The binder covers the exposed face of a sheet in an ester cyclase from Haloferacaceae, together with the edge of a neighbouring helix. Two binder helices lie across the sheet, while an N-terminal loop reaches toward the target's helix. Structures and binding effects here all come from computation, and nothing has been measured.

Target sequence: MTETTVTKHEQAMSDYLALWHGEFSKIDVLSDSFVAYEPSAPGGEVRGPDAFEAYVRQLRTAFPDFTITPEAALEGEEIVMTEWTGTGTHEGEFNGLSPTGRTFEHRGMSKFVIEDGEIQEERMYYDPREIAEQLGFLEE

Starting binder: MSFFEGLYAAQEEPGEERERAIRARFERFERSLRAMGEMGAPPEEVEELLEIREAAMERALELARRR

This is the structural model for those sequences.
């Protein structure tokens, strides 16, 4: 049996991932001043736990199977960098667009700031045109 | 399964191959961090993460050499 190293931020990161998958009982992992810089969000950011929950609920209405799969992570004292894959099937209205039934798969990276087990910030790095293209919303 | 499991994935290999696998993994992190810079991450943020990467790689190599 391989010994697993317990890391400082393991629980916070696990709880945060659960939020993206709709487990909002974990919402307290977000600090009151939390901000997500999410390229697909209106204005490119989502501020505060309540707005984040609302955003994810809206996202999961449009993409009920939305899934984030962590691929790798690099941990510092209060900084975590991750690589991830995001997938979803467009089954509901999103930003005024009727569902296409198409599936997307894209990769990105995130930087987190975590203090005392609470996530203060996430910055996501990915090109949202990749999703738009796969769902058929980018013309030439 | 640990969220951070990737830092120690190469520890089961023979010593020299284990070190090469560790270095290869951290080279992939370096490429990802530089891609973050190309996507607009502030240079100081990228540099901070590169320092964390270097320290993490050195720890992994040190642990691998003790085996």
């Amino acid at each position: 049996m391989t010994e697993t190293t317990v890391t400082k931020h393991e629980q916070a990161m696990s709880d945060y991932l659960a939020l993206w998958h709709g487990e909002f009982s974990k919402i307290d992992v977000l600090s009151d001043s939390f901000v997500a810089y999410e390229p697909s969000a209106p204005g490119g950011e989502v501020r505060g736990p309540d707005a984040f929950e609302a955003y994810v609920r809206q996202l999961r209405t449009a993409f009920p199977d939305f899934t984030i799969t962590p691929e790798a992570a690099l941990e510092g004292e209060e900084i975590v960098m991750t690589e991830w894959t995001g997938t979803g099937t467009h089954e509901g209205e999103f930003n005024g667009l009727s569902p296409t039934g198409r599936t997307f798969e894209h990769r990105g990276m995130s930087k987190f700031v975590i203090e005392d087990g609470e996530i203060q910030e996430e910055r996501m790095y990915y090109d949202p045109r990749e999703i738009a293209e796969q769902l058929g919303f980018l013309e030439e | 399964m640990s969220f951070f499991e990737g830092l120690y994935a190469a520890q089961e290999e023979p010593g020299e191959e284990r070190e090469r696998a560790i270095r290869a993994r951290f080279e992939r992190f370096e490429r990802s961090l530089r891609a973050m810079g190309e996507m607009g991450a502030p240079p100081e943020e990228v540099e901070e993460l590169l320092e964390i990467r270097e320290a993490a790689m050195e720890r992994a190599l040190e642990l691998a050499r003790r085996r």

The covered surface includes the target's nonpolar L74, I79, M81 and M109, with E83, K111 and Y125 alongside, and E10 and M13 on the helix. Each variant makes one replacement in the parent sequence, meaning the best binder so far, and is compared with it.

## Variant 1: L33F

L33, in the binder's first helix, rests against the target's M81. With L33F, the binder is predicted to bind much less strongly. The variant has no reliable placement on the target, so its contacts cannot be read. A rigid ring may be too bulky for a space that leucine fits.

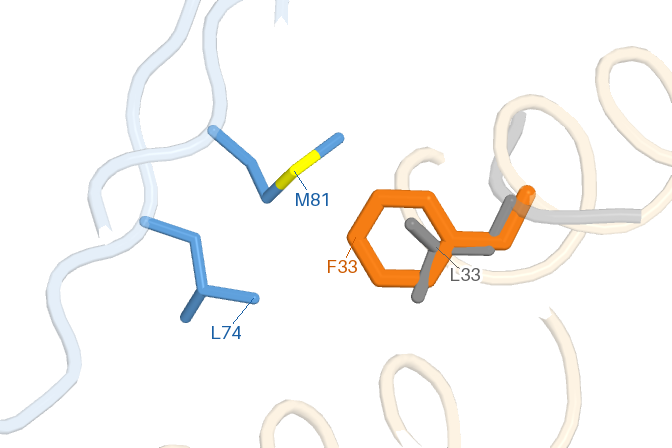
L33F near the target's L74 and M81, with the old side chain gray, the new one orange and target residues blue. Here and below, any dashes link polar atoms that lie close in one sampled model; the text counts only contacts that most of the models share.

## Variant 2: F29Y

F29, also in the first helix, lies against the target's A72, A73, L74 and M81. Computed against the parent sequence, F29Y is negative for binding. Tyrosine keeps A72 and L74 but loses A73 and M81. Its added hydroxyl probably fits poorly in this largely nonpolar site and displaces the ring.

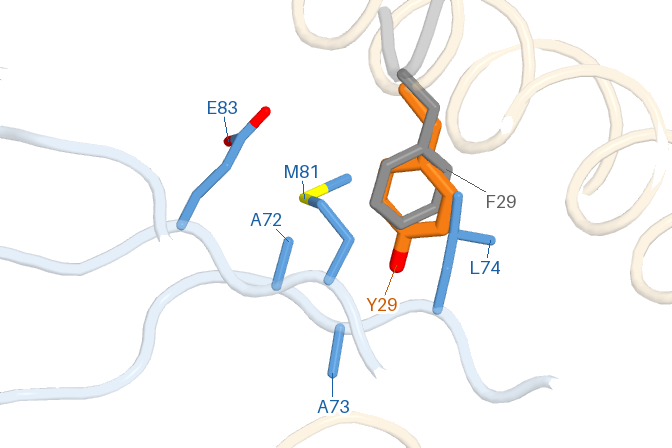
F29Y with the target's A72, A73, L74, M81 and E83.

## Variant 3: A35R

A35 in the first helix only grazes the target's M109. The bottom line on A35R is improved predicted binding. Arginine makes full contact with M109, probably because its long hydrocarbon stem can cover the methionine while its charged tip stays in water. A35R joins the parent sequence.

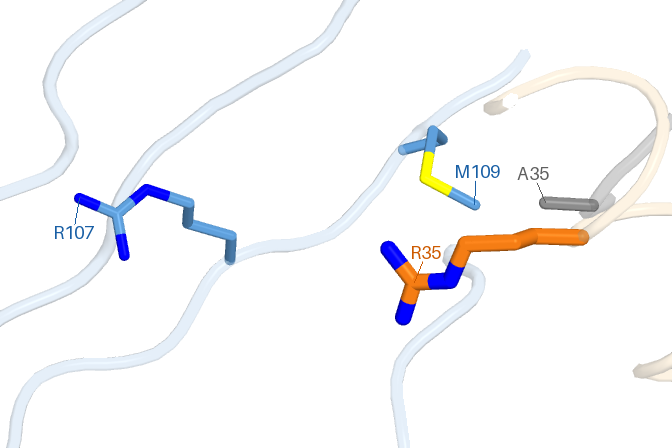
A35R with the target's R107 and M109.

## Variant 4: F29Y with R35 present

In the new parent sequence, F29 touches the target's A72, A73, L74, M81 and E83. When it comes to F29Y in this setting, predicted binding gets much worse. Tyrosine forms a hydrogen bond to the A73 backbone but loses M81 and E83. The binder's S32 also leaves M109, and its M36 leaves M81. A new hydrogen bond apparently cannot repay the disturbed packing.

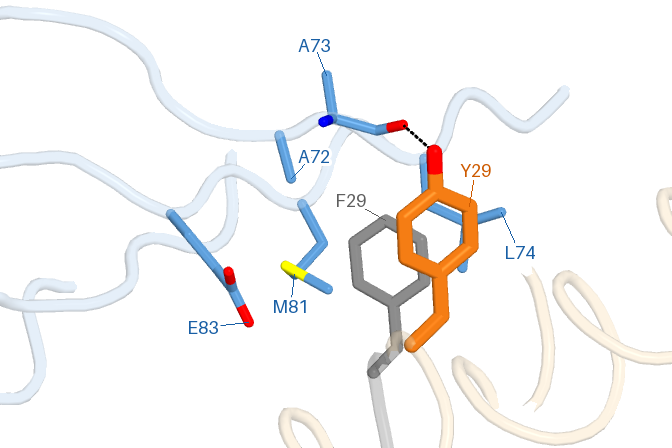
F29Y in the R35 background, with the target's A72, A73, L74, M81 and E83.

## Variant 5: M36I

M36 in the first helix spans the target's M81, M109 and Y125. If the binder carries M36I, it is expected to bind far less strongly. Isoleucine retains M109 and Y125 but misses M81, and the binder's S32 and R35 lose their packing against E83 and M109, respectively. Shorter and branched near the backbone, isoleucine probably lacks methionine's flexible reach.

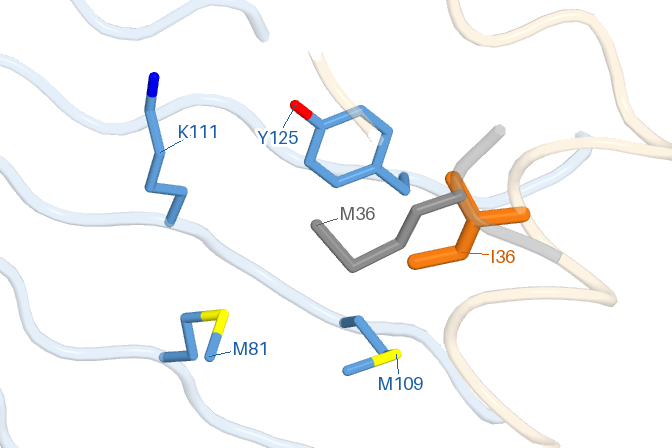
M36I with the target's M81, M109, K111 and Y125.

## Variant 6: R53W

R53, in the binder's second helix, leans on the target's L74. Relative to the parent sequence, R53W computes as strongly negative for binding. Tryptophan still touches L74, so the contacts do not explain the loss. Its broad ring may be harder to accommodate than a flexible arginine.

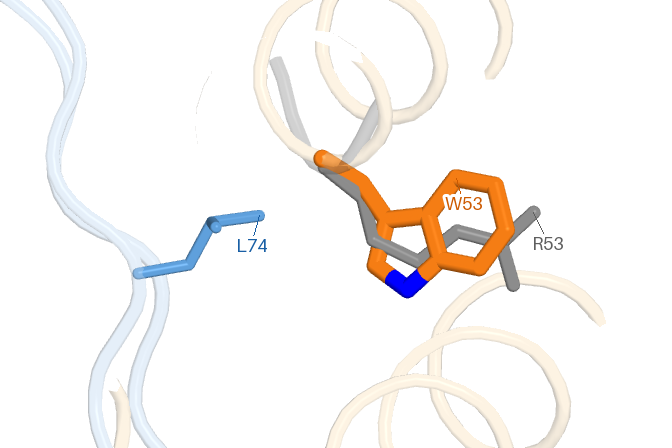
R53W with the target's L74.

## Variant 7: F26Q

F26 meets the target's L74 from the first helix. For F26Q, the bottom line is poorer predicted binding. Glutamine makes no lasting contact with the target. Elsewhere, the binder's R28 gains contact with E83 and its F4 loses H9. The likely cost is the removal of a well-fitting nonpolar cover from L74.

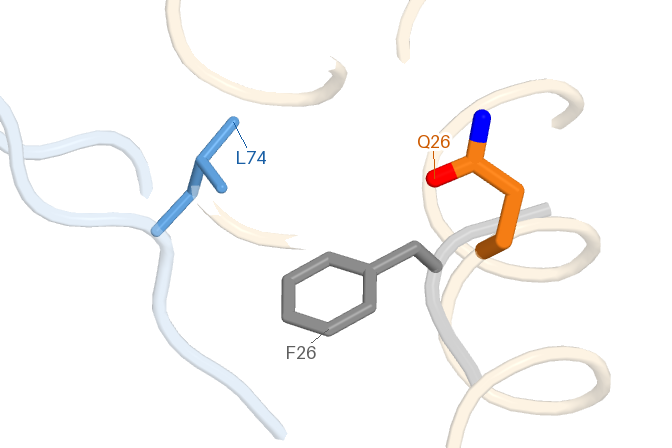
F26Q with the target's L74.

## Variant 8: F26W

The same F26, lying against the target's L74, now becomes a larger aromatic residue. With F26W, modelled binding gets much worse. Contact with L74 survives, leaving no obvious explanation. Together with the glutamine result, this suggests that the position needs phenylalanine's size and shape as well as its nonpolar character.

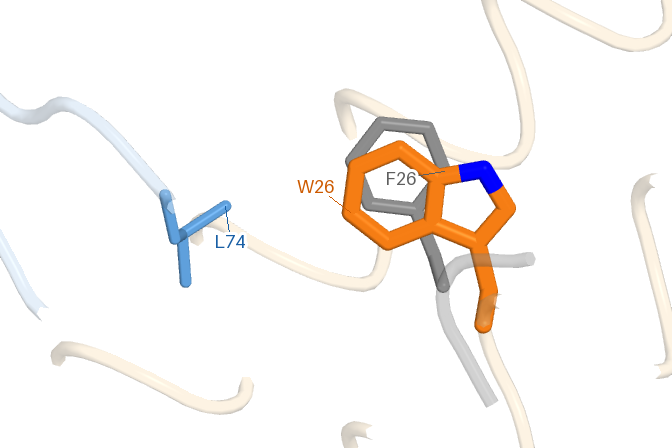
F26W with the target's L74.

## Variant 9: I52N

I52 in the second helix sits against the target's G76 and I79. Given I52N, the binder is predicted to bind far more weakly. No dependable bound arrangement emerges. Asparagine is smaller and polar, so it probably gives up nonpolar packing while bringing an amide that prefers water.

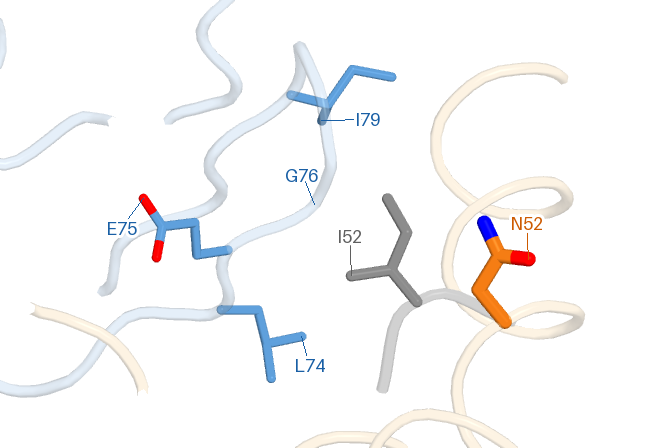
I52N laid onto the earlier design's pose, with the target's L74, E75, G76 and I79.

## Variant 10: E45K

E45 in the second helix lies against the target's K111 and forms a salt bridge with it. The computed effect of E45K is strongly negative for binding. The variant's position on the target is uncertain. Reversing the charge would turn attraction to K111 into repulsion, the simplest reading of the loss.

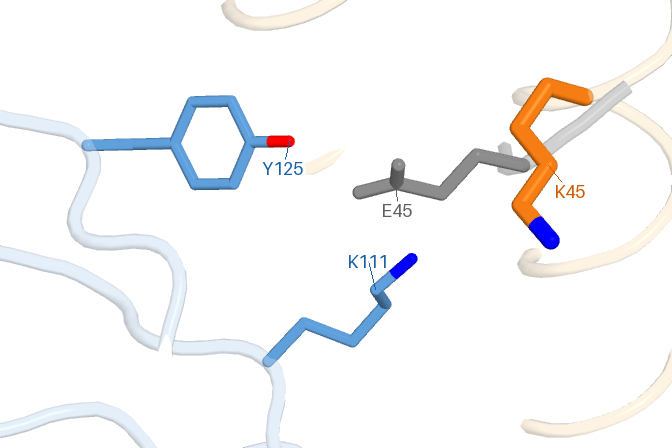
E45K with the target's K111 and Y125.

## Variant 11: I52K

I52, the neighbour of the target's G76 and I79, is now exchanged for a long, charged residue. I52K comes down to much poorer predicted binding. Again, the binder finds no trustworthy placement. Lysine and asparagine differ in length and charge but both end in polar groups, suggesting that this spot needs a nonpolar side chain.

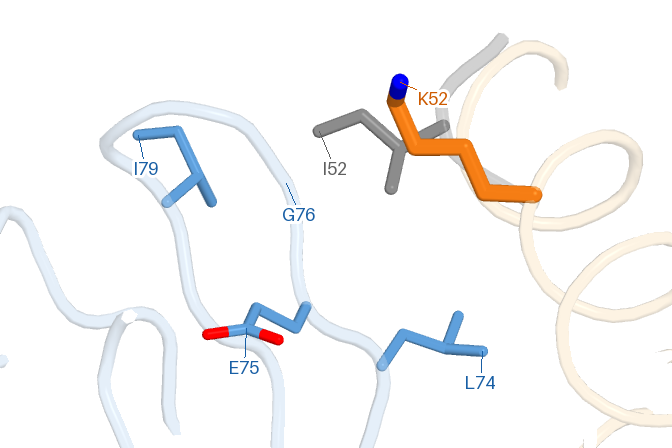
I52K with the target's L74, E75, G76 and I79.

## Variant 12: Y8M

Y8, in the binder's N-terminal loop, has no persistent contact with the target. When it comes to Y8M, predicted binding stays about where it was. Methionine brushes the target's A73, while the backbones of the binder's F3 and F4 lose their hydrogen bonds to E10. Those bonds seem to contribute little, and the parent sequence keeps Y8.

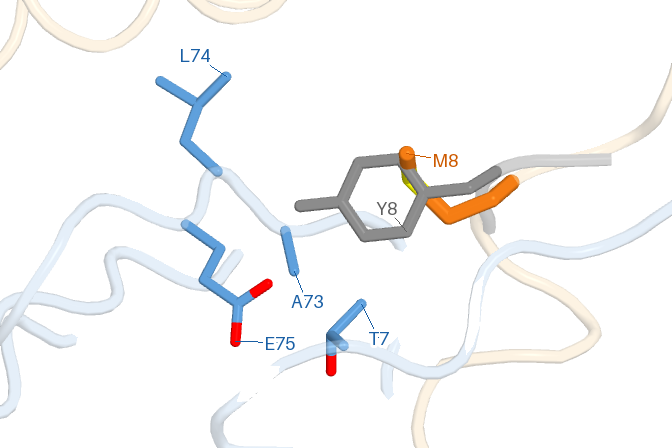
Y8M with the target's T7, A73, L74 and E75.

## Variant 13: L49A

L49 reaches the target's M81 from the second helix. If it is trimmed by L49A, the binder is expected to bind much less strongly. Alanine still touches M81, but the binder's R35 loses M109. A methyl group fills far less space than leucine, and the resulting gap may loosen the surrounding interface.

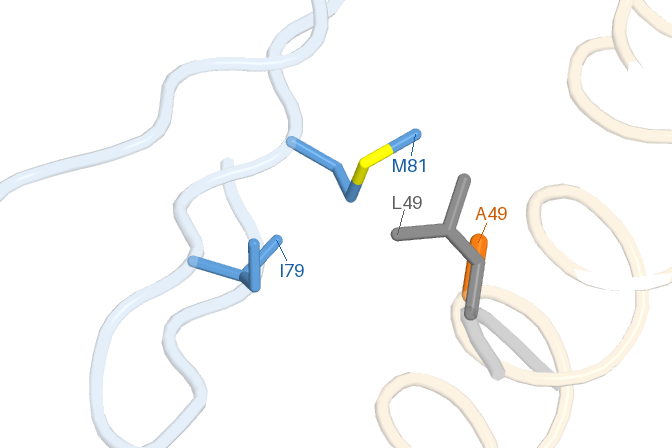
L49A with the target's I79 and M81.

## Variant 14: A41W

A41, in the loop between the binder's helices, touches the target's Y125. Computed against the parent sequence, A41W is strongly negative for binding. Tryptophan reaches both Y125 and Y126, and the first helix changes partners: F29 gains T82 and M109, and L33 gains M109. Meanwhile S32 loses packing with E83, R35 with M109, and M36 with M81. The large ring probably pushes the binder out of its better seating.

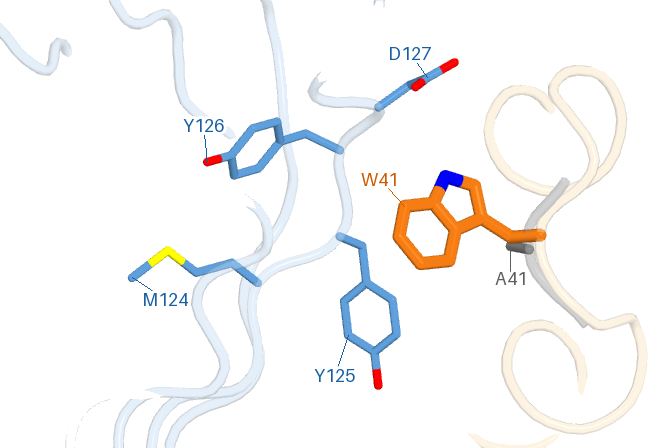
A41W with the target's M124, Y125, Y126 and D127, the old binder laid onto the new pose.

## Variant 15: A56N

A56 in the second helix makes no sustained contact with the target. The upshot of A56N is improved predicted binding. Asparagine rests against the target's L74 and hydrogen-bonds to the E75 backbone, while the binder's I52 gains L74. The binder's F3 gains W84 and a backbone-to-backbone bond with A73, though the F3 and F4 bonds to E10 disappear, as does a salt bridge from the binder's R28 to E83.

The short amide probably helps by pairing with exposed backbone at the end of a strand, although the other shifts may contribute. A56N is carried forward with A35R.

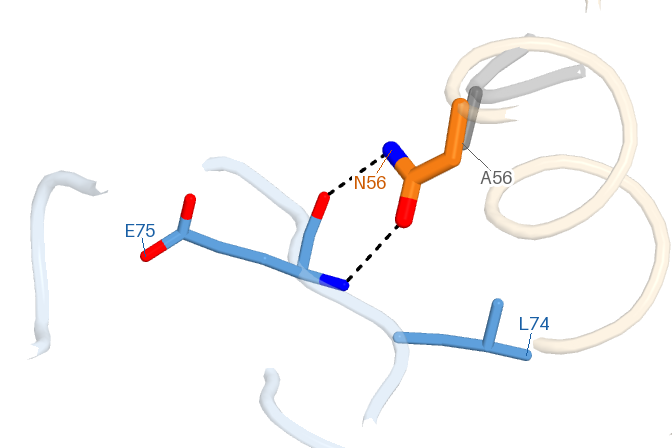
A56N with the target's L74 and E75.

## Variant 16: L7F

L7 in the N-terminal loop lightly touches the target's A73 and E75. As for L7F, modelled binding stays roughly the same. Phenylalanine only skims A73. The binder's F3 loses its bond to A73, F4 loses H9, and N56 loses its packing with L74. The ring seems to find no pocket to fill, and it is not kept.

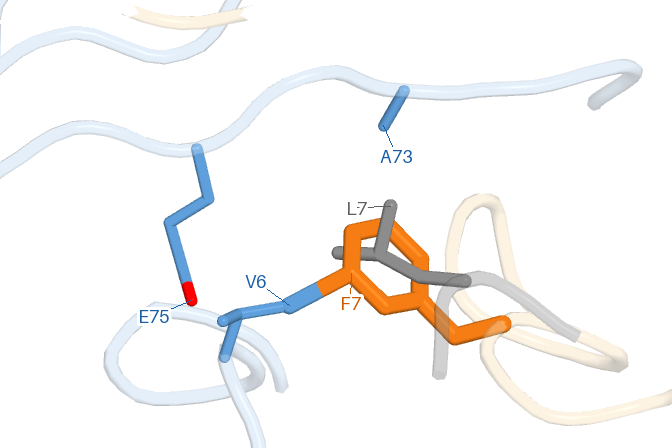
L7F with the target's V6, A73 and E75.

## Variant 17: M1I

M1, at the tip of the binder's N-terminal loop, rests on the target's P70. With M1I, the binder is predicted to bind about as strongly. Isoleucine keeps that contact, suggesting that either nonpolar side chain serves here. The parent sequence retains M1.

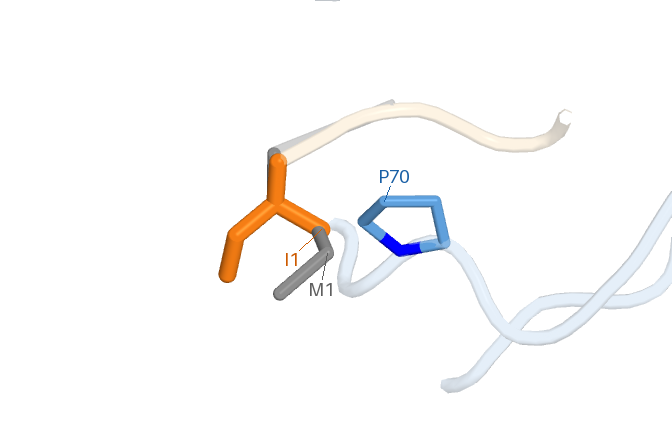
M1I with the target's P70.

## Variant 18: F3L

F3 in the same loop contacts the target's M13, P70, T82 and W84, and its backbone bonds to that of A73. The computed outcome of F3L is essentially flat for binding. Yet leucine holds no stable contact, the binder's M1 leaves P70, and its F4 leaves H9. The contacts do not account for this tolerance, though the loop's tip may simply contribute little. F3 stays.

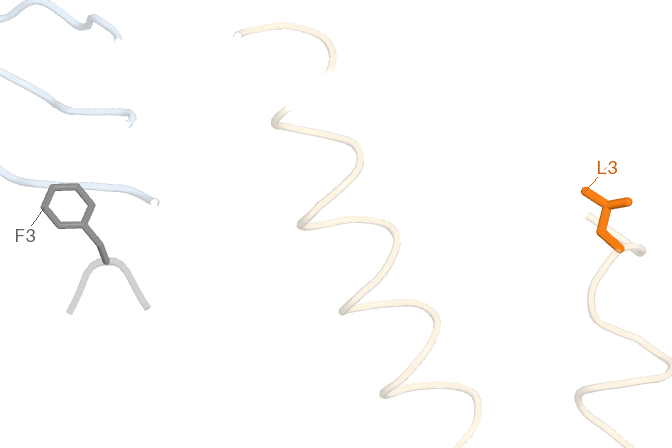
F3L with the old binder laid onto the new pose and no target residue close enough to draw.

## Variant 19: R59K

R59 in the second helix just reaches the target's T5 and V6. The bottom line on R59K is that predicted binding is about unchanged. Lysine keeps the positive charge but loses those faint contacts, which were probably dispensable. The replacement is not adopted.

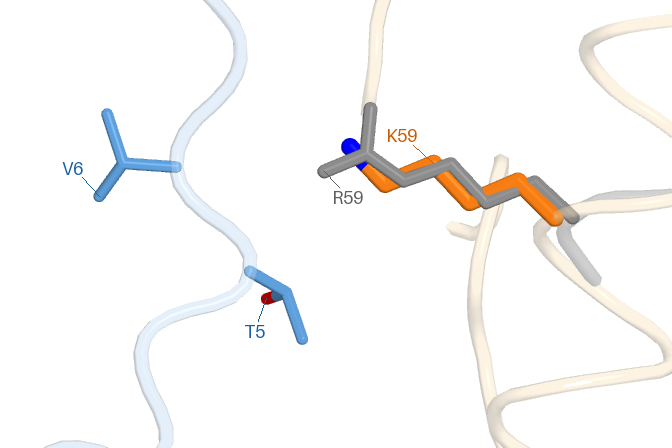
R59K with the target's T5 and V6.

## What this surface favors

The best design carries A35R and A56N. It is predicted to bind far better than the starting binder, with a confidently modelled interface.

Final binder: MSFFEGLYAAQEEPGEERERAIRARFERFERSLRRMGEMGAPPEEVEELLEIREANMERALELARRR

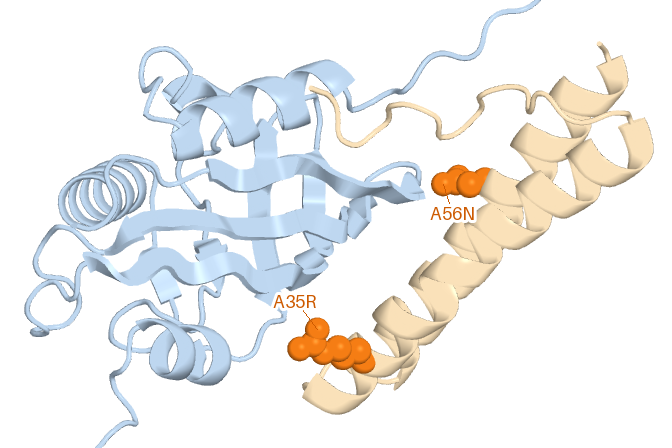
The whole final complex, with the target pale blue, the binder pale orange and side chains that differ from the start as orange spheres.

The predictions favor closely fitted nonpolar side chains over the target's L74, I79, M81 and M109. On the binder, that means phenylalanine at 26 and 29, leucine at 33 and 49, flexible methionine at 36, and isoleucine at 52. They also favor a negative charge at 45 opposite the target's K111, a small residue at 41 beside Y125, and arginine over tryptophan at 53.

The predicted gains come from extending alanines that make little or no contact: a long arginine at 35 reaches the target's M109, and a short asparagine at 56 pairs with the E75 backbone. Binder positions 1, 3, 7, 8 and 59 tolerate the replacements tried. The binder's F4 touches a broad patch of the target but is never replaced, so its contribution remains untested.

The predictions argue against larger rings at 26, 33 and 41, polar groups at 26, 29 and 52, shorter side chains at 36 and 49, and a positive charge at 45. On this surface, an added contact appears worthwhile only when it leaves the central packing intact.